# Mutating a nanobody against a halobacterial output domain

Target, a halobacterial output domain-containing protein from Halonotius (possibly a single domain of it): MDATHLDDALREAFDSPAADRRVVVRQATDLAAVGKPEADRGVALSVDDIVDNLQDAPDGADLVDRWNWWLGALELAYGGYQHFTVQAKAGDPALDT

Starting nanobody (VHH): QVQLQESGGGLVQPGGSLRLSCAASGDVGSIALLGWYRQSPGKQRELVATINAGGVKHHVYSVKGRFTISRENAKNAWYLQMNSLKPEDTGVYYCHAFTSSFRFSWGQGTQVTVSS

Here is the predicted structure of the unmutated complex.
């Protein structure tokens, strides 16, 4: 996964602080590198997937909240995704584990 | 795409029961997680309960012991049995599906009102 491409795509899609984007980009590249999304769904994680999937979160959520919401669904569906949440936003209301 | 339709909402007194139903159509084979969220006035939409493709259930603490999620695979439907209802359970309840493309699908919501 190209970190510069993901940062650019997130900046265009979401009004977000650069610090929030930096953390989400790091977690996304780490997640893609371990290959778990490909193992669970059969297709590698792409930049476009992340941008599209993070738009599914409820309106008004900031970027970190959207990331943790999405990872929460992945954890409930498949397990093994909790480690990729952004720690500063631990306890996302959409994920009560 | 997966399309979702909720039913079973209504007005009930405290201590009463309701059963919510959700029916799925479309690409139902892609569903990895099924669940219920709710939204009270002035609050964010919050998780209530989920069941994954393997049958593993999760209920949030505030409803544990009172609400039960269940799935009927033959009908592509799932249910939320809500017992011992309280005024704080009032809100719009949404069924949702999370698919193997890692996308959410949402129903239109059904109103639950718990009031004397």
């Amino acid at each position: 996964m190209d970190a510069t491409h993901l940062d650019d795509a997130l900046r265009e899609a979401f009004d977000s602080p650069a610090a929030d984007r930096r953390v989400v980009v790091r977690q996304a590249t780490d997640l893609a590198a371990v290959g778990k999304p490909e193992a669970d769904r059969g297709v590698a994680l792409s930049v476009d997937d992340i941008v599209d999937n993070l738009q599914d979160a409820p309106d008004g959520a900031d970027l970190v909240d959207r990331w943790n919401w999405w990872l929460g669904a992945l954890e409930l569906a498949y397990g093994g995704y909790q480690h990729f949440t952004v720690q500063a936003k631990a306890g996302d209301p959409a994920l009560d584990t | 795409q997966v399309q979702l339709q909720e039913s079973g909402g209504g007005l009930v007194q405290p201590g009463g029961s309701l059963r919510l139903s959700c029916a799925a159509s479309g690409d139902v084979g892609s569903i990895a997680l099924l669940g219920w969220y709710r939204q009270s006035p002035g609050k964010q939409r919050e998780l209530v309960a989920t069941i994954n493709a393997g049958g593993v259930k999760h209920h949030v603490y505030s409803v544990k012991g009172r609400f039960t999620i269940s799935r009927e695979n033959a009908k592509n439907a799932w249910y939320l049995q809500m017992n011992s209802l309280k005024p704080e359970d009032t809100g719009v309840y949404y069924c949702h599906a999370f698919t193997s493309s890692f996308r959410f699908s949402w129903g239109q919501g059904t109103q639950v009102t718990v009031s004397s």

The site combined a hydrophobic helical surface on the target (W69, W70, A73, L74, L76, A77, Y78) with polar neighbors such as R41, N53 and D56. The binder met it with all three CDR loops and part of its framework. Numbering is sequential along each chain, not by an antibody scheme.

All structures and binding effects here were computed, and none was measured at the bench. Each design was built on and compared with the template, the best sequence up to that point.

## The loops around target residues 76 to 78

T50L changed a CDR2 threonine that grazed target L76. Compared with the template, it produced looser predicted binding. The leucine packed against L76, but binder N52 and F102 each lost a hydrogen bond, and binder F98 left target A73. The added bulk probably displaced more useful contacts.

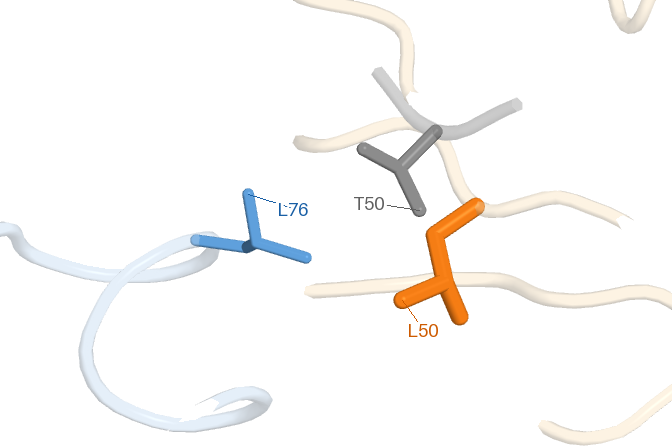
T50L beside target L76, with the old side chain gray, the new one orange and target residues blue. The close-ups each come from a single predicted structure, whose polar contacts are dashed; only those that persist from model to model count as bonds in the text.

A32L enlarged a CDR1 alanine that rested on target Y78. With it in place, the modelled target was engaged worse than by the template. Leucine still met Y78 and binder Y37 gained a hydrogen bond to target W69, but binder L33 and N52 lost target A77, suggesting that leucine propped the loops away from the helix.

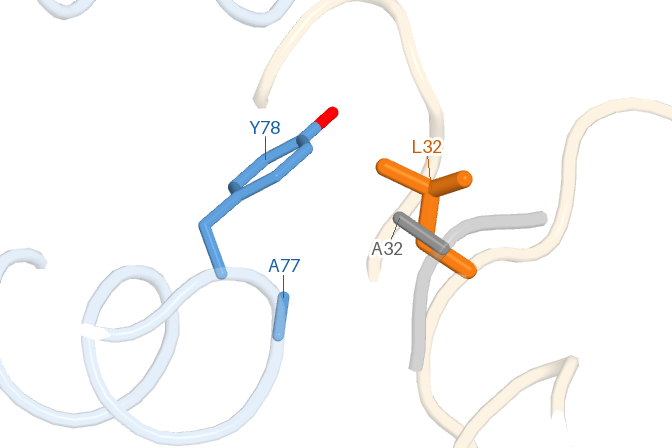
A32L with target A77 and Y78.

A53S and S100R came together. Binder A53, in CDR2, had no stable contact, while S100, in CDR3, brushed target R41 and Y78. Our calculations indicated that the pair favored complex formation, and it became the template. Neither position changed its contacts, though binder F102 gained packing on target D40. This design alone could not apportion the credit.

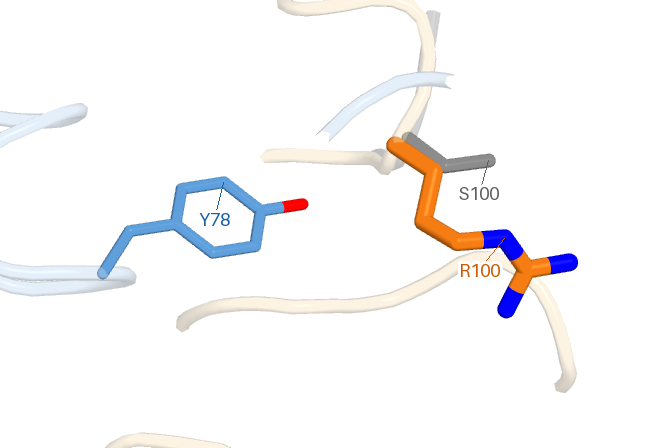
S100R near target Y78.

## Binder positions 98 and 52

F98E put an acid in CDR3, where phenylalanine lay against target W70, A73, L74 and A77. Predicted binding worsened greatly, and the model could not place the binder reliably. Burying a charge against this hydrophobic patch was probably too costly.

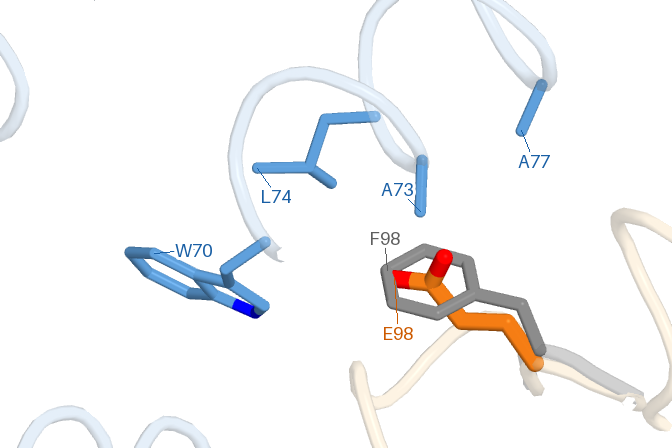
F98E, laid onto the earlier design's pose, with target W70, A73, L74 and A77.

N52L replaced a CDR2 asparagine that hydrogen-bonded to the backbone of target L76 and A77 and packed against A77. The variant's predicted affinity declined. Leucine kept the packing, but its side chain cannot form hydrogen bonds, a likely cause. Binder A32 and R103 also lost contacts.

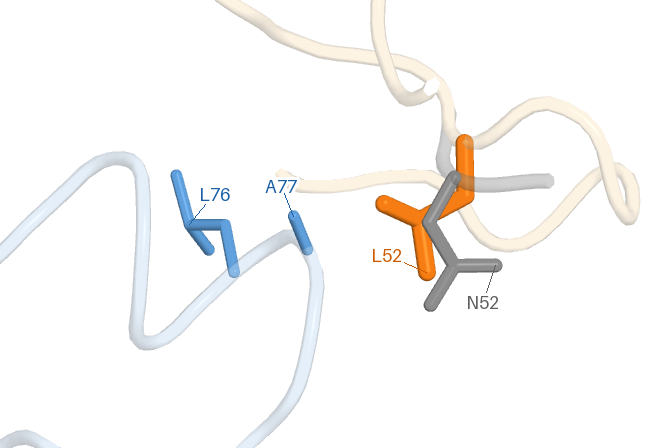
N52L with target L76 and A77.

F98Y added a hydroxyl to the ring facing target W70, A73, L74 and A77. It produced tighter predicted binding and was carried forward. Tyrosine hydrogen-bonded to target N53 and W70 and packed against N53 and L74. Binder framework residues Q44 and R45 now reached target D56, P58 and D59, although binder F102 and R103 gave up some contacts. Unlike glutamate, tyrosine apparently supplied a polar tip while keeping an uncharged ring for the hydrophobic patch.

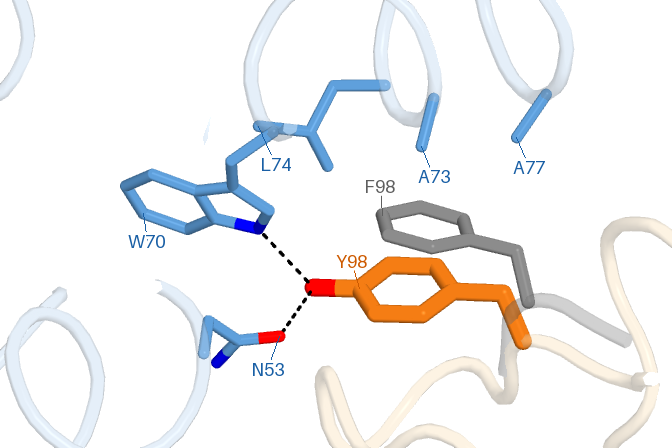
F98Y among target N53, W70, A73, L74 and A77.

## CDR2 and its neighbors at target L76

H58N was combined with the reversion R100S. Binder H58, in CDR2, leaned on target L76, and R100 lay loosely near target D40, R41 and Y78. The modelled target was engaged far worse than by the template. N58 still touched L76 and S100 skimmed R41 and Y78, but binder Q44, R45 and S101 lost contacts. Either mutation could have been responsible.

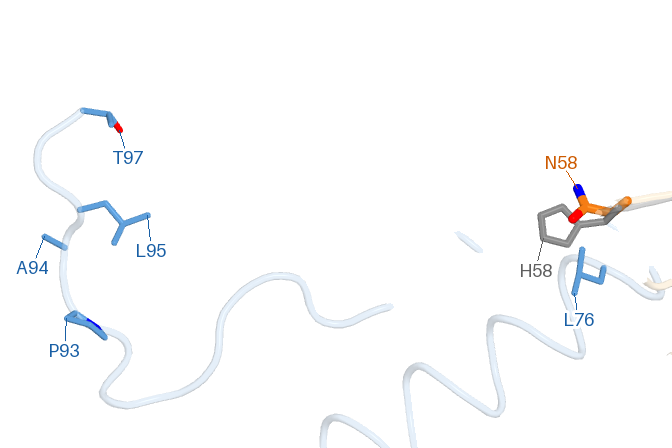
H58N with target L76, P93, A94, L95 and T97.

H58N was next made alone, again removing the ring from target L76. Our calculations indicated that it disfavored complex formation, though less severely than the pair. The L76 contact persisted, while the backbone of binder S101 lost its hydrogen bond to target R41. Histidine may have fitted better here, and the milder loss suggested that R100 also mattered.

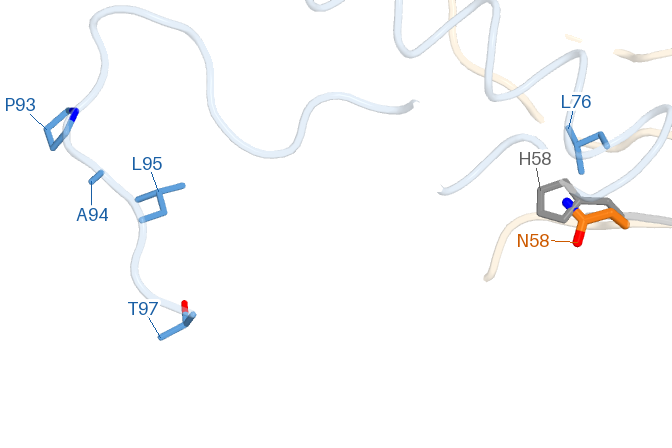
The single mutation H58N near target L76 and P93 to L95.

N52L returned on the Y98 template, where the asparagine bonded to the backbone of target L76 and packed against A77. Predicted binding worsened sharply, with no dependable pose. Both tests pointed to a need for that hydrogen bond.

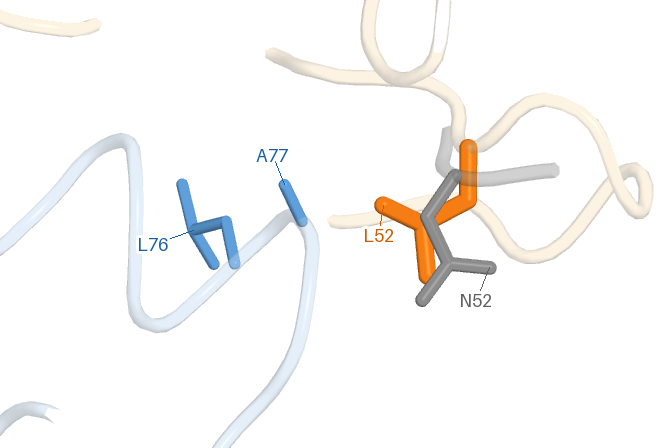
N52L in the Y98 template, facing target L76 and A77.

L33F enlarged a CDR1 leucine nestled against target L76 and A77. The computed affinity fell steeply, and no convincing complex emerged. A rigid ring may not have fitted so close to the helix.

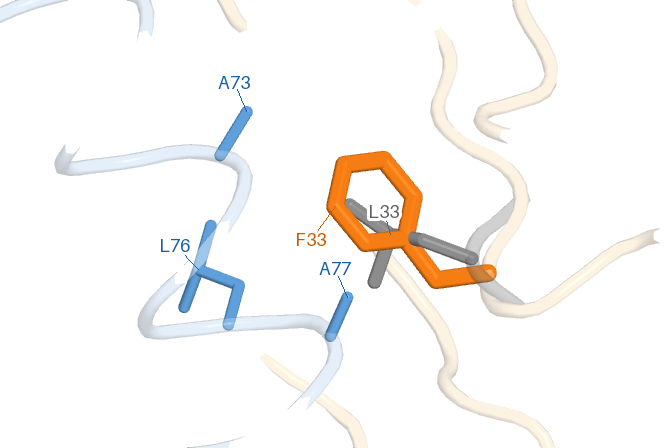
L33F with target A73, L76 and A77.

K57R and H58Y altered adjacent CDR2 residues, a lysine with no lasting contact and the histidine on target L76. Together they produced much looser predicted binding. R57 found no partner and Y58 stayed on L76, but binder Q44, R45 and S101 lost hydrogen bonds. The binder may have shifted, though neither mutation could be singled out.

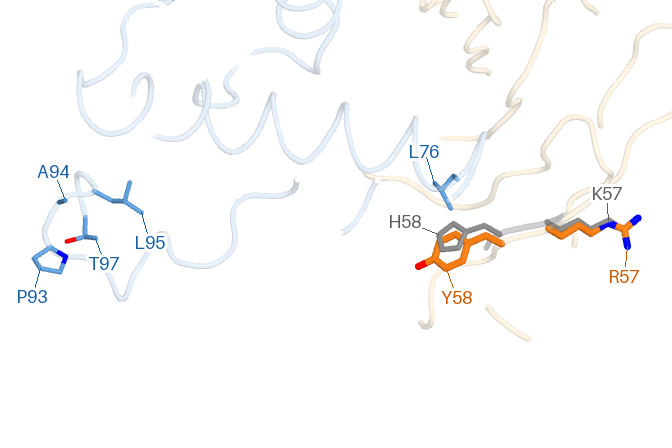
K57R and H58Y with target L76, P93, A94, L95 and T97.

## CDR3 and positions in the other loops

R100L replaced the arginine hovering near target D40, R41 and Y78. With leucine there, the modelled target was engaged far worse than by the template. L100 packed against Y78 and binder R103 formed a salt bridge with target D56, but the framework contacts of Q44 and R45 vanished. Since serine also appeared unfavorable, arginine's length or charge may have suited the surroundings of target D40, despite its light contacts.

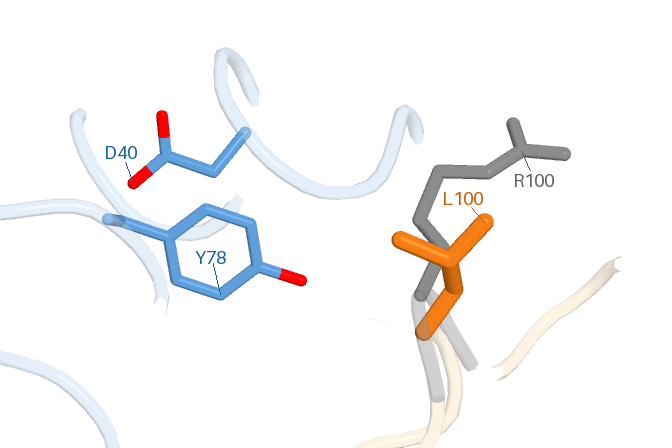
R100L with target D40 and Y78.

L33I was paired with R100L, changing the leucine on target L76 and A77 along with the arginine near target D40, R41 and Y78. Our calculations indicated that this strongly disfavored complex formation, leaving the pose uncertain. R100L had been costly alone, so the role of isoleucine was unresolved.

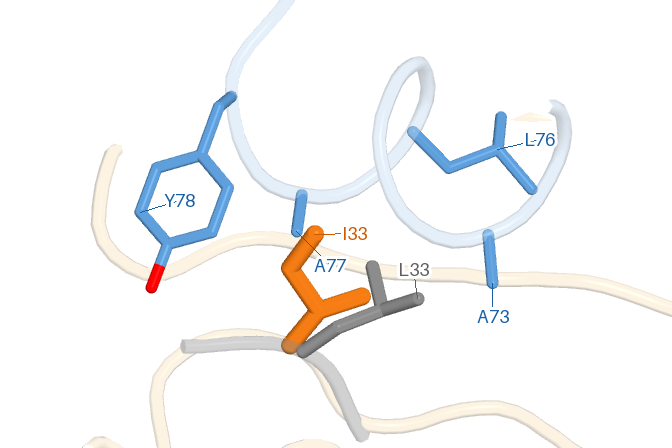
L33I, laid onto the earlier design's pose, with target A73, L76, A77 and Y78.

F104V shrank a CDR3 ring that spanned target D56, W69, W70 and A73. Predicted binding worsened greatly. Valine retained only D56, and binder Q44 and R45 lost contacts, although Y98 gained packing on target W70. Valine was probably too short to cover the tryptophans.

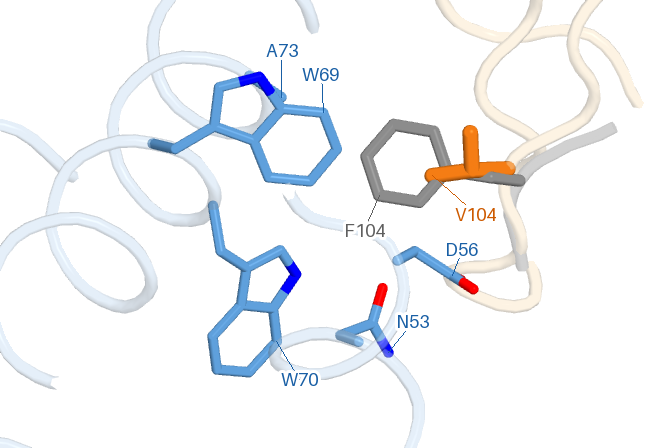
F104V with target N53, D56, W69, W70 and A73.

K57I replaced the CDR2 lysine that had no stable partner on the target. The variant's predicted affinity improved, and it became the template. Isoleucine made no lasting contact either, so the contacts did not explain the gain.

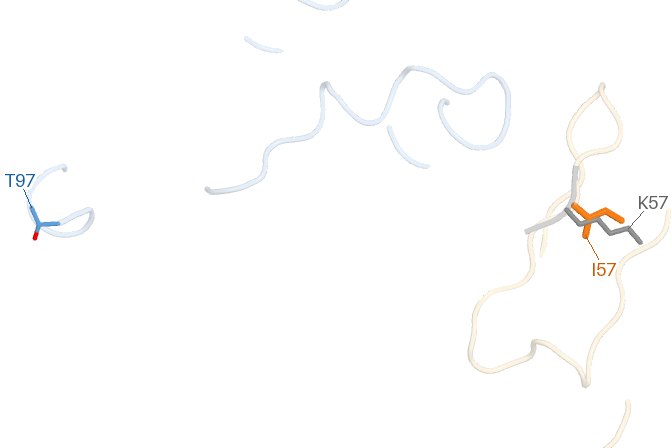
K57I near target T97.

R103F changed a CDR3 arginine that only skimmed target D52 and N53. It produced much looser predicted binding. The phenylalanine found no partner, and despite new contacts from binder H96 and Y98, binder Y37, R45 and F104 each lost one. A positive charge probably suited the region around target D52 and D56 better than a hydrophobic ring.

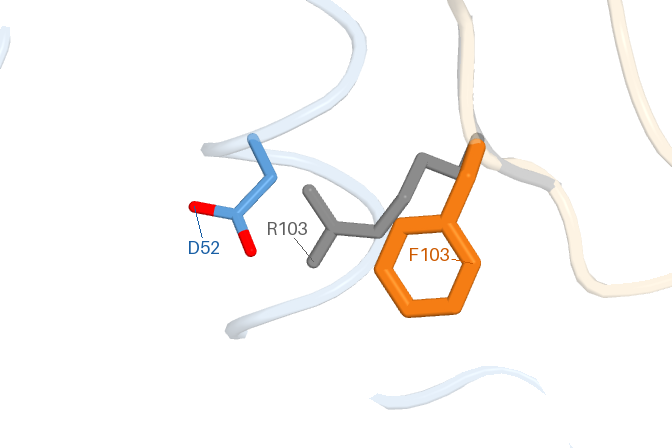
R103F near target D52.

## CDR1 against the target helix

L33Y replaced the leucine that now lay against target A73, L76 and A77. The modelled target was engaged far worse than by the template. Tyrosine touched the same residues, but binder Y37 left target W69 and Q44 left target P58. The larger ring may have levered the framework away.

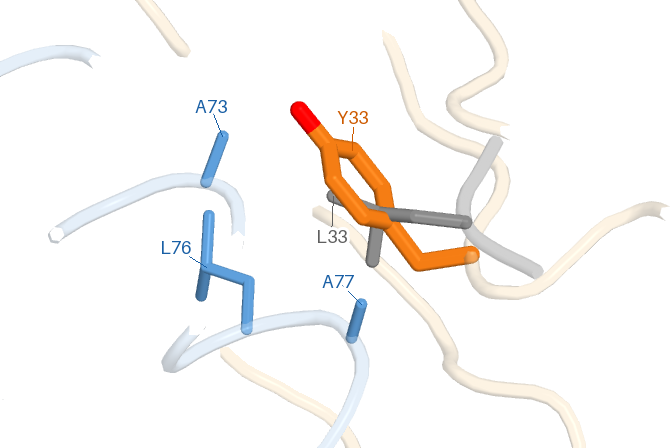
L33Y with target A73, L76 and A77.

A32L was repeated on the current template, where alanine still touched target Y78. Our calculations indicated that it strongly disfavored complex formation, and the binder had no well-defined placement. As before, space beside Y78 seemed limited.

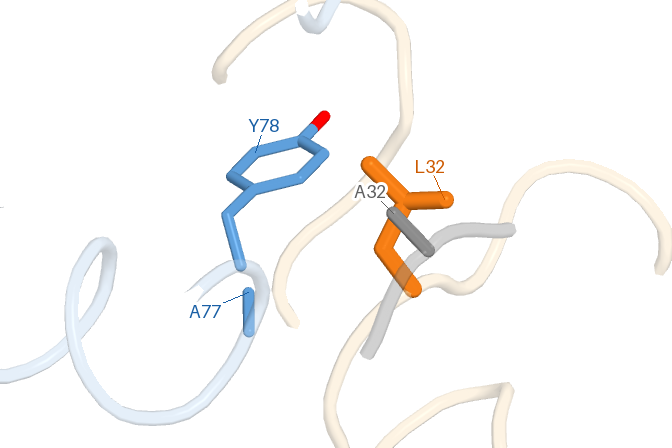
A32L in the I57 template, beside target A77 and Y78.

L33I, now alone, replaced the leucine on target A73, L76 and A77 with its isomer. Predicted binding worsened sharply, and no trustworthy pose was found. Isoleucine branches closer to the backbone, so shape seemed to matter here as well as size.

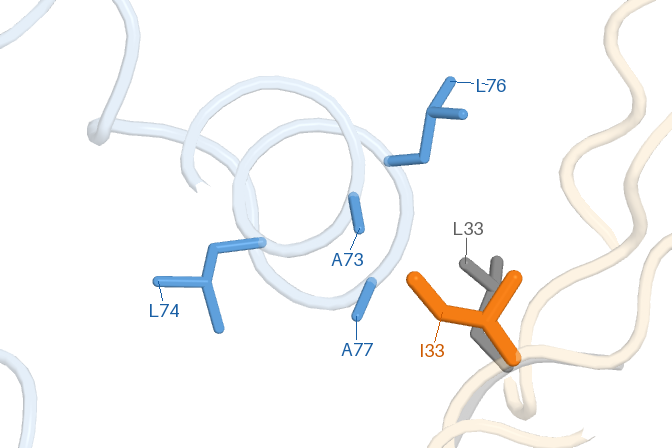
L33I with target A73, L74, L76 and A77.

## What the target wants from a binder

The best design carried A53S, K57I, F98Y and S100R. It was predicted to bind far better than the starting nanobody, with a confidently modelled interface.

Final sequence: QVQLQESGGGLVQPGGSLRLSCAASGDVGSIALLGWYRQSPGKQRELVATINSGGVIHHVYSVKGRFTISRENAKNAWYLQMNSLKPEDTGVYYCHAYTRSFRFSWGQGTQVTVSS

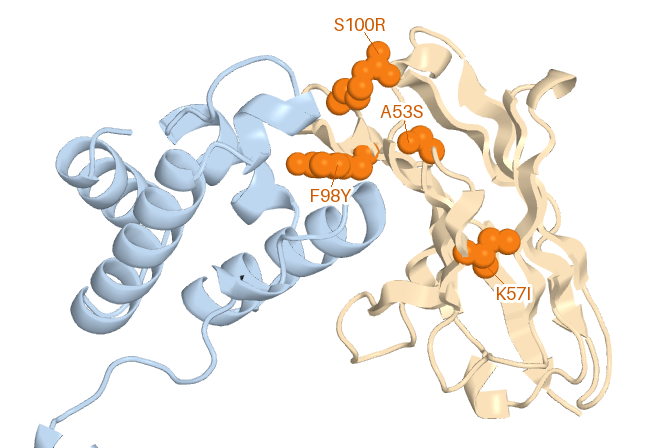
The final complex, with the target pale blue, the binder pale orange and side chains that differ from the start as orange spheres.

The predictions favored an aromatic CDR3 over the target's hydrophobic helix. Binder Y98 combined packing on target L74 with hydrogen bonds to target N53 and W70, while binder F104 covered target W69, W70 and A73. Binder F102 and framework residues Y37, Q44, R45 and W106 also contributed contacts but were never varied.

Along target residues 76 to 78, the predictions favored a close fit from the binder: a small alanine at 32, leucine at 33, a hydrogen-bonding asparagine at 52 and histidine at 58. At the margins they preferred arginine at binder positions 100 and 103, near target acids, and isoleucine over lysine at 57, for reasons that remained unclear.

They disfavored extra bulk at binder positions 32, 33 and 50, an acid at 98, a small residue at 104, and hydrophobic replacements at 52, 100 and 103. Added local packing, as with T50L and R100L, did not help when contacts elsewhere were lost.